Editing an antibody Fv against a DUF4242 domain-containing protein

Target, the DUF4242 domain-containing protein of Mycolicibacterium thermoresistibile: MRIHTVRLPCYLVEWYRPEFDTDQVGDTVARLDEGVATMCGEGVEVQLLMTLAMPSDETIFGVFAAHREEDVYEVCRRAGVPVERLATALDARIAGRPWTR

Starting Fv: VH: DVQLQESGPSLVKPSQTLSLTCSVTGDSNIGNEWSWIRKFPGNRLEYMGYVALRGRTNYNPSLKSRISITRDTSKNQYYLDLNSVTTEDTATYYCANSGSGYWGQGTLVTVSA VL: DIVLTQSPATLSVTPGNSVSLSCRASQSIKKLLHWYQQKSHESPRLLIKYADELESGIPSRFSGSGSGTDFTLSINSVETEDFGMYFCQQTRTTNLTFGGGTKLEIK

In silico complex, binder last:
């Protein structure tokens, strides 16, 4: 039997957060982690790959991997931070090694 | 399979607190978001709120001042408290699991003097 | 809040014929719209999730379509066990809302 690993689509989610502060970012990330864990426990394949907090733009970005965008919407809704904007990404690459190694 | 069963009084007097229990049996590993929904006479459904795995809640804004949803993980039970009821709170009350889409059988609660 | 308007309120049909039920949202909910059936003296049963995904164990005569604000539940060749109430529900926002329902009854 040949097993093929299916690469999951990636989604970029953004949330606008006026009056940006660090505690708000930490709470949002913790809520998203709980939402992902809950959905995974229900058998849904979804991951939060990274978050970016951008104070000057008053924006938080989250990058998710999932089979469909509806799962990303559901994670965010359950986390209490419903999707404000979502875009499908062609690729998400996270550098795993230092270049000098 | 998950089974949900609502329990509590079928008659509550105005101004009292309506308290209901949702008991969950079977495979309780499905879904960690537990909701309360009610169906009024005339078939209108109203989402009341939920409690999540770690106790975080979200309530319908119209009920926020008088609703409390809690859980007891040791008993696998979820609770609804609705304070200061009026005859307009007469409805069939359901608990539901968001992830699985399973609902309990519902319990009719009548609010009358 | 997102208002879901279902039409018609009542739909009379002879078994064997096909029907379509409408649900309209007050603002875009993308595909985050779900359909439930509730027969007399029973709990609601999930039929369709995310506008067009048939739930496991639901007969293939049921189907859903739509995105954004306009959604349709279709039942091909209605059977006698299909009579009852049908509700749409949105999960786009944290304050979940339901439509007013469509009663499917025998003609």
């Amino acid at each position: 039997m040949r097993i093929h690993t299916v690469r999951l689509p990636c989604y970029l989610v953004e949330w606008y957060r006026p009056e940006f502060d660090t505690d708000q970012v930490g709470d949002t990330v913790a809520r998203l982690d709980e939402g992902v864990a809950t959905m995974c426990g229900e058998g849904v394949e979804v991951q939060l790959l990274m978050t970016l907090a951008m104070p000057s733009d008053e924006t938080i970005f989250g990058v998710f991997a999932a089979h469909r965008e509806e799962d990303v919407y559901e994670v965010c809704r359950r986390a209490g931070v419903p999707v404000e904007r979502l875009a499908t990404a062609l690729d998400a690459r996270i550098a795993g090694r230092p270049w000098t190694r | 399979d998950v089974q949900l069963q609502e329990s509590g009084p079928s008659l509550v007097k105005p101004s009292q607190t309506l308290s209901l229990t949702c008991s969950v049996t079977g495979d309780s590993n499905i879904g960690n978001e537990w909701s309360w929904i009610r169906k009024f006479p005339g078939n209108r459904l109203e989402y009341m709120g939920y409690v999540a795995l770690r106790g975080r809640t979200n309530y319908n804004p119209s009920l926020k001042s008088r609703i409390s949803i809690t859980r007891d993980t040791s008993k696998n039970q979820y609770y609804l408290d609705l304070n200061s009821v009026t005859t307009e709170d007469t409805a069939t009350y359901y608990c539901a699991n968001s992830g699985s889409g399973y609902w309990g059988q519902g319990t009719l609660v009548t609010v009358s003097a | 809040d997102i208002v879901l308007t279902q039409s018609p309120a009542t739909l009379s049909v002879t078994p064997g014929n096909s029907v379509s039920l409408s649900c309209r949202a007050s603002q875009s909910i993308k595909k985050l719209l779900h359909w439930y059936q509730q027969k007399s003296h029973e709990s609601p049963r999930l039929l369709i999730k995310y506008a067009d995904e048939l739930e496991s164990g639901i007969p293939s005569r049921f189907s859903g379509s739509g995105s954004g604000t306009d959604f349709t539940l279709s039942i091909n060749s209605v059977e006698t066990e299909d009579f009852g109430m049908y509700f749409c529900q949105q999960t786009r926002t944290t304050n979940l809302t339901f439509g007013g329902g469509t009663k499917l009854e025998i003609k």

Binder residues are marked HC (heavy chain) or LC (light chain), and unmarked residues belong to the target. Numbering runs sequentially along each chain rather than by an antibody scheme. All structures, and all verdicts on binding, were computed rather than measured.

The site was largely helical and rich in charge. The HC faced R31, E34, T38 and R77 to A79. The LC covered R68 to E70, Y73, R77 and the loop residues G80, P82 and V83. Each mutant was made from the best design so far, called the parent sequence.

Mutant 1. After HC R54→G and HC G99→A, the binder showed a predicted gain in affinity over the starting Fv. HC G54 gave up the arginine's packing against E34 but kept the backbone hydrogen bond to it. HC A99 rested against E42, which the glycine had only grazed. New hydrogen bonds joined the HC N32 backbone to E42 and HC Y50 to the R77 backbone, suggesting a closer fit. Both edits were carried forward.

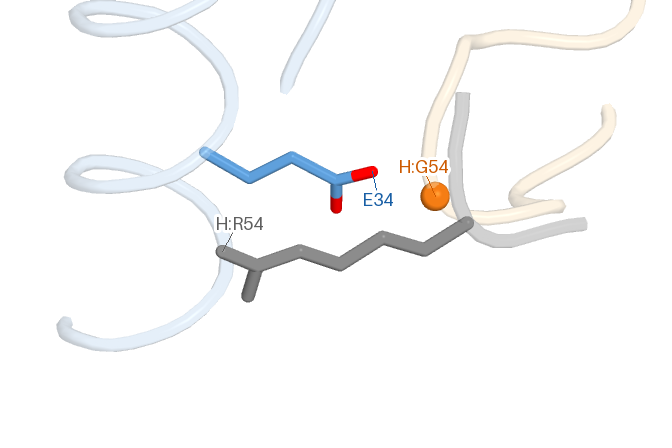
HC R54→G beside E34, with the old side chain gray, the new one orange and target residues blue. Throughout, dashed lines are the polar contacts of just the one model drawn; the discussion ignores those that don't recur across predictions.

Mutant 2. The modelled affinity conferred by HC L53→R, HC S98→G and LC T91→S trailed that of the parent sequence. Neither new HC residue made a lasting contact. LC T91 had packed against R77 and bonded to it through its backbone, whereas serine, one methyl smaller, only brushed E74 and R77. Both hydrogen bonds gained in mutant 1 also disappeared. A looser hold on R77 may have contributed, and the edits were dropped.

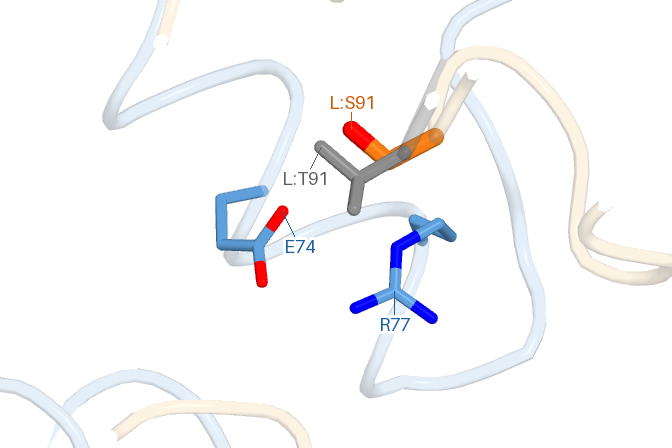
LC T91→S with E74 and R77.

Mutant 3. HC E33→D and LC T94→L made the binder far inferior to the parent sequence in predicted binding. HC E33 had formed salt bridges with R77 and R78, and LC T94 had lain against R77 and P82. The mutant could not be placed reliably, so its contacts were unknown. The shorter aspartate might have reached the arginines poorly. The parent sequence stood.

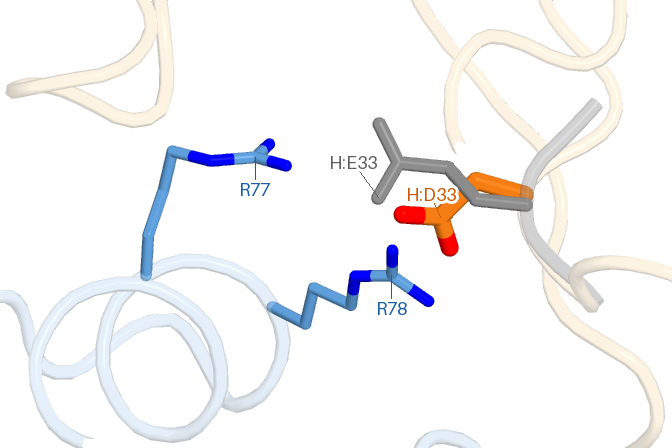
HC E33→D laid onto the parent sequence's pose, with R77 and R78.

Mutant 4. Relative to the parent sequence, HC L53→F, HC G54→N and HC A99→Y gave a poorer predicted binder. HC F53 found no stable partner, while HC N54 hydrogen-bonded to E34 and HC Y99 touched R78 as well as E42. However, the HC N32 bond to E42 and the HC Y50 bond to R77 were lost, perhaps because the added bulk shifted the HC. None of the edits was kept.

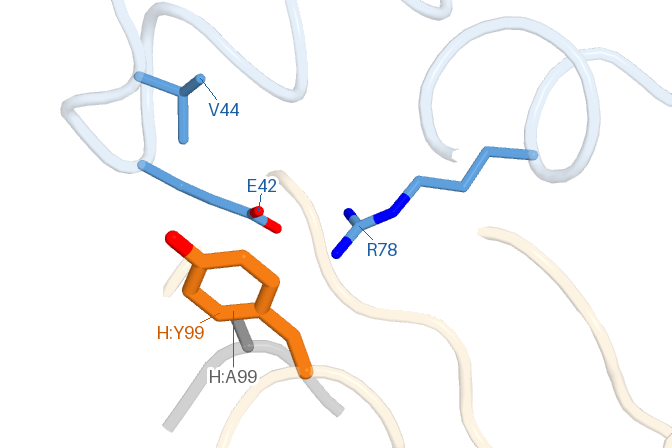
HC A99→Y with E42, V44 and R78.

Mutant 5. With HC G31→Q and HC S98→G, computed affinity was lower than that of the parent sequence. HC Q31 gained a backbone hydrogen bond to T38, and HC position 98 still made no lasting contact. Backbone bonds from HC N32 to E42 and from LC T91 to R77 were lost, which plausibly outweighed the gain. Both edits were discarded.

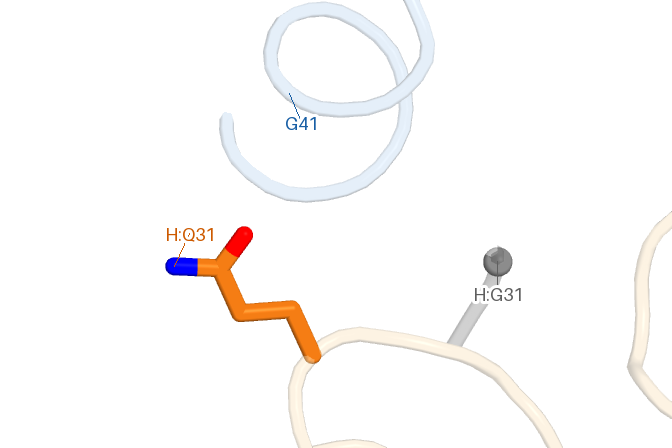
HC G31→Q near G41, with the old binder laid onto the new pose.

Mutant 6. HC G55→W with LC Y50→E was predicted to be a large setback. No dependable complex emerged. LC Y50 had lain against R68 and E70, so glutamate would remove an aromatic surface and bring negative charge near E70. Tryptophan might also have crowded E34, which HC G55 had skimmed. The two effects could not be separated, and neither edit was kept.

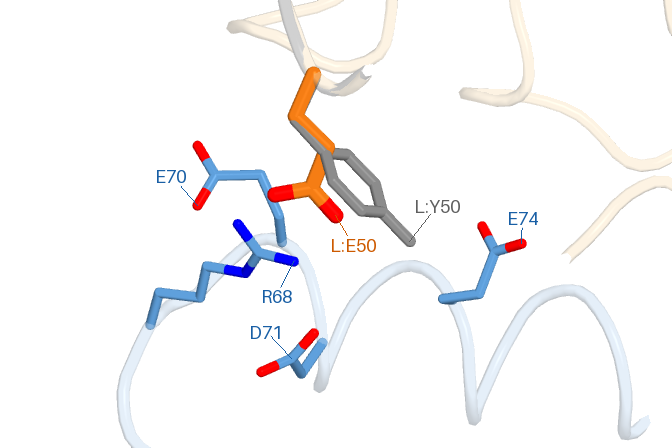
LC Y50→E laid onto the parent sequence's pose, with R68, E70, D71 and E74.

Mutant 7. After HC G101→V, LC E53→D and LC T94→L, the binder gained predicted affinity over the parent sequence. HC V101 stayed clear of the target, and LC D53 preserved the salt bridge with R68. LC L94 added G80 to the threonine's contacts with R77 and P82, suggesting that a larger nonpolar group suited this loop. HC R56 gained a bond to the R78 backbone, while LC K49 came near the similarly charged R68. HC N32 lost its bond to E42, and HC E33 lost both its R77 salt bridge and its unfavorable approach to E74. All three edits were carried forward.

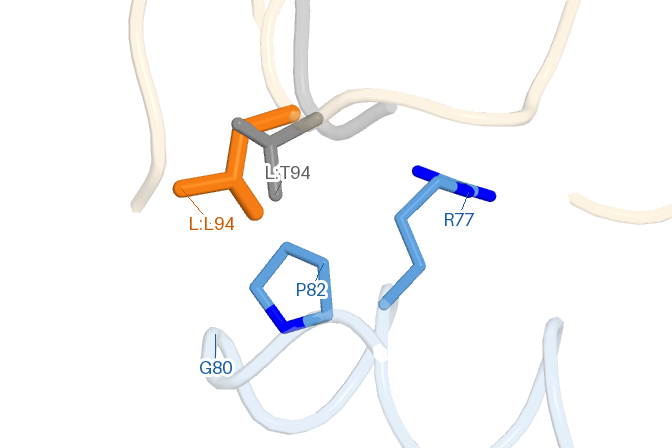
LC T94→L with R77, G80 and P82.

Mutant 8. The affinity computed for HC S98→D and LC R92→F fell far below that of the parent sequence. HC D98 gained a salt bridge with R78 but sat near E42 and E74, where repulsion probably offset it. LC F92 still lay against Y73, but its ring could not replace the arginine's hydrogen bond to the V83 backbone. The pair was dropped.

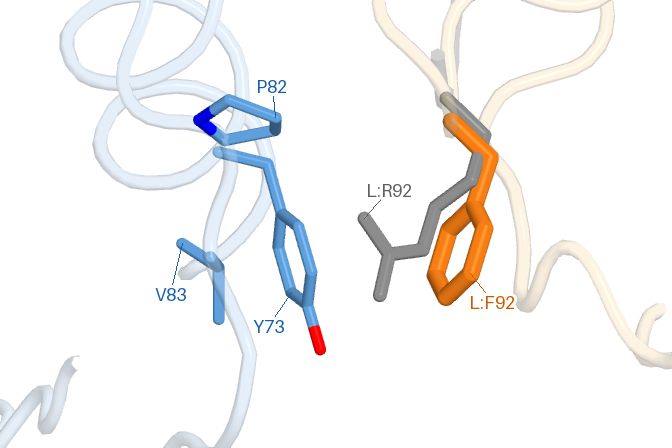
LC R92→F with Y73, P82 and V83.

Mutant 9. HC A99→D and LC L32→I left the binder far inferior to the parent sequence in modelled binding. Its placement was too uncertain to assign contacts. HC A99 had been near E42, which could repel an aspartate. LC L32 had fitted against E70 and Y73, where isoleucine's different branching might fit less well. Neither edit was retained.

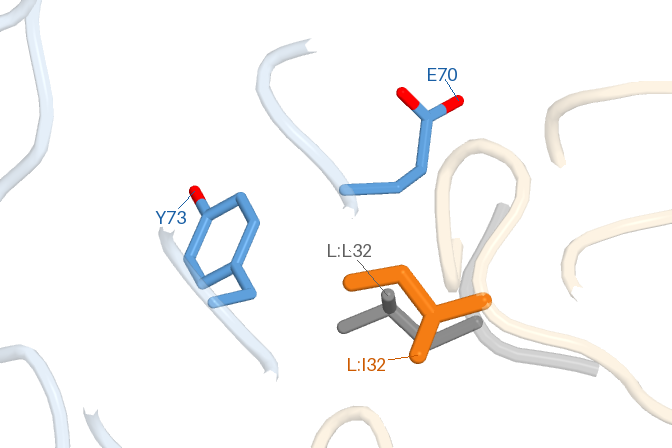
LC L32→I with E70 and Y73.

Mutant 10. HC G31→A and LC K49→R gave a binder predicted to be about equivalent to the parent sequence. HC A31 only brushed T38 and E42. The framework residue LC R49 stayed positive and grazed R68. HC Y50 gained packing against R78, but the edited positions seemed too peripheral to matter much, and the parent sequence was unchanged.

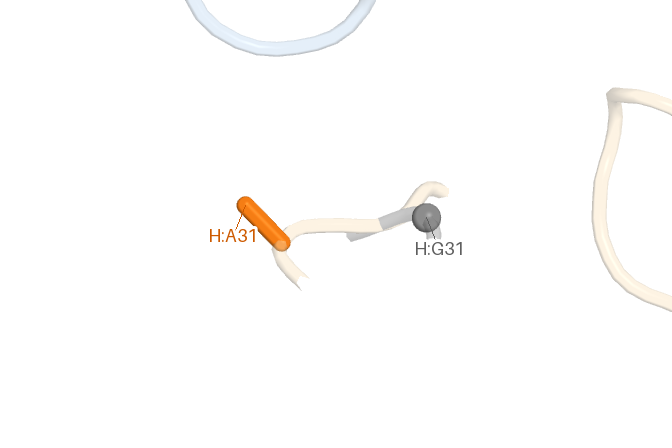
HC G31→A, with the old binder laid onto the new pose and no target residue near enough to draw.

Mutant 11. For LC R92→W with LC L96→W, expected affinity was far lower than for the parent sequence. No trustworthy bound structure was obtained. LC R92 had engaged Y73 and the V83 backbone, and LC L96 had pressed against R77. Two bulky indole rings may have been more than this patch could accommodate. Both edits were discarded.

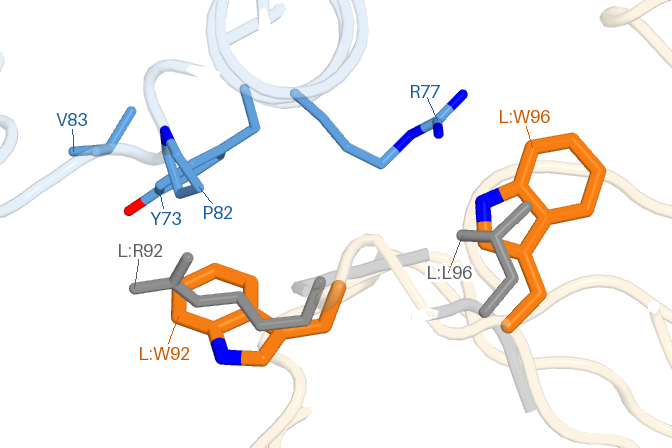
LC R92→W and LC L96→W with Y73, R77, P82 and V83.

Mutant 12. HC R56→F with LC T91→V was a predicted improvement. HC R56 had formed a salt bridge with E34 and a bond to the R78 backbone, but lay close to the positive R31. Phenylalanine gave up both bonds, removed that repulsion and spread across R31, A79 and G80. LC V91, branched like threonine, kept the backbone bond to R77, and HC Y50 gained packing against R78. Neither edit was tested alone, and both were carried forward.

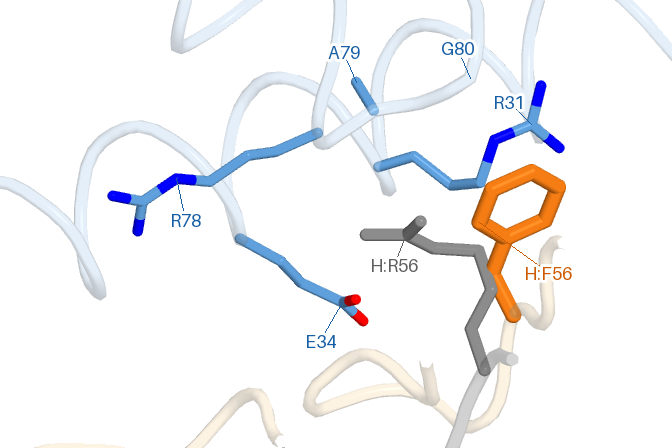
HC R56→F with R31, E34, R78, A79 and G80.

Mutant 13. After HC E33→D, HC F56→R and HC S98→G, the binder showed rough parity with the parent sequence in predicted affinity. HC D33 and HC G98 reduced packing against T38 and R78, respectively, to light touches. HC R56 recovered its two polar bonds, along with its closeness to R31. Arginine thus appeared to remain workable there, though the parent sequence was retained.

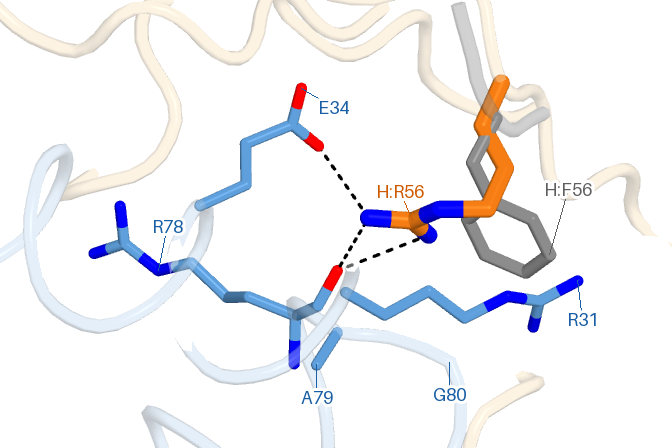
HC F56→R with R31, E34, R78, A79 and G80.

Mutant 14. The modelled affinity conferred by HC S28→L, HC F56→R and LC V91→S trailed that of the parent sequence. HC position 28 stayed off the target. HC R56 regained the E34 salt bridge, this time without the R78 bond. As in mutant 2, LC S91 lost the backbone bond to R77, hinting that a branched side chain helped position this loop. The edits were dropped.

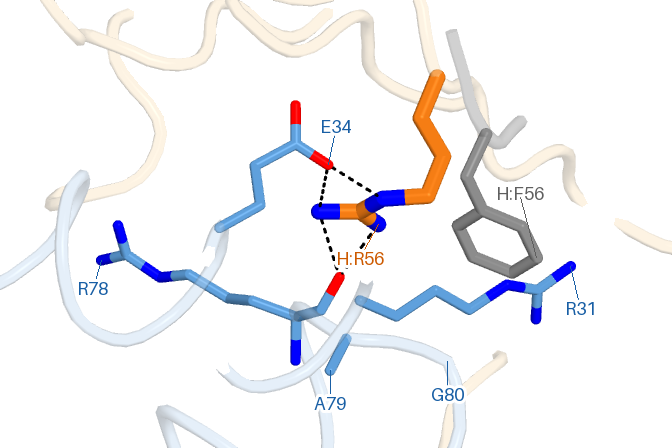
HC F56→R in mutant 14, with R31, E34, R78, A79 and G80.

Mutant 15. With HC E33→D, HC A52→T and HC T57→V, computed affinity was similar to that of the parent sequence. HC D33 traded packing against T38 for a salt bridge with R78, HC T52 gained a hydrogen bond to E34, and HC V57 made no lasting contact. HC Y50 also bonded to the R77 backbone. The contacts did not explain why these additions brought no gain, and the edits were not kept.

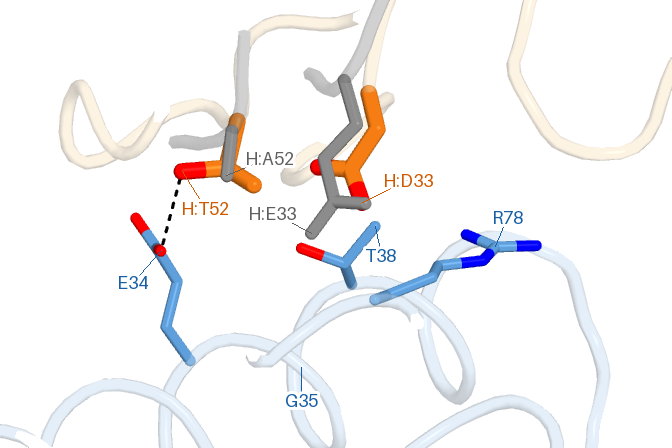
HC E33→D and HC A52→T with E34, G35, T38 and R78.

The best design was mutant 12, predicted to bind far better than the start, with a confidently modelled interface. It carried HC R54→G, HC R56→F, HC G99→A, HC G101→V, LC E53→D, LC T91→V and LC T94→L.

Final Fv: VH: DVQLQESGPSLVKPSQTLSLTCSVTGDSNIGNEWSWIRKFPGNRLEYMGYVALGGFTNYNPSLKSRISITRDTSKNQYYLDLNSVTTEDTATYYCANSASVYWGQGTLVTVSA VL: DIVLTQSPATLSVTPGNSVSLSCRASQSIKKLLHWYQQKSHESPRLLIKYADDLESGIPSRFSGSGSGTDFTLSINSVETEDFGMYFCQQVRTLNLTFGGGTKLEIK

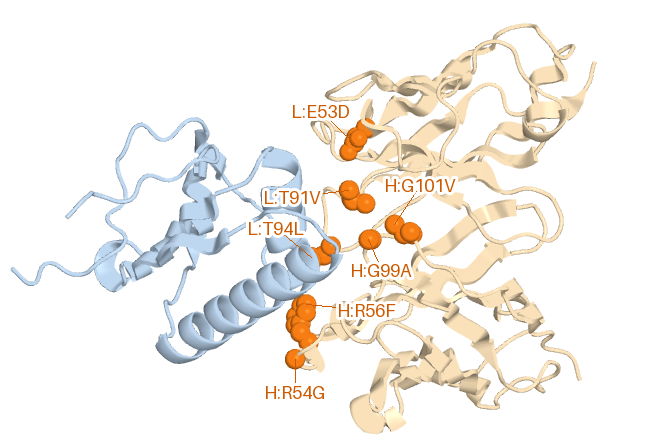
The final complex, with the target pale blue, the binder pale orange and side chains that differ from the start as orange spheres.

Overall, the predictions favored an LC that enclosed R77 with medium-sized side chains: valine or threonine at LC 91 and leucines at LC 94 and LC 96. They favored keeping LC R92 for its bond to the V83 backbone, and LC L32 and LC Y50 for packing around E70. Complementary charges remained in the best design, with LC K30 facing E69 and an acid at LC 53 facing R68.

On the HC, they favored small residues at positions 54 and 99, with HC Y50 held against R78. Phenylalanine suited HC 56, although arginine worked in one combination. Aspartate at HC 33 was tolerated only in later backgrounds, where the R77 salt bridge had already gone.

The edits to avoid were new acids near E42, E70 or E74, aromatic replacements at LC 92 and LC 96, isoleucine at LC 32 and serine at LC 91. Every mutant combined edits, so each of these single-position preferences remained an inference.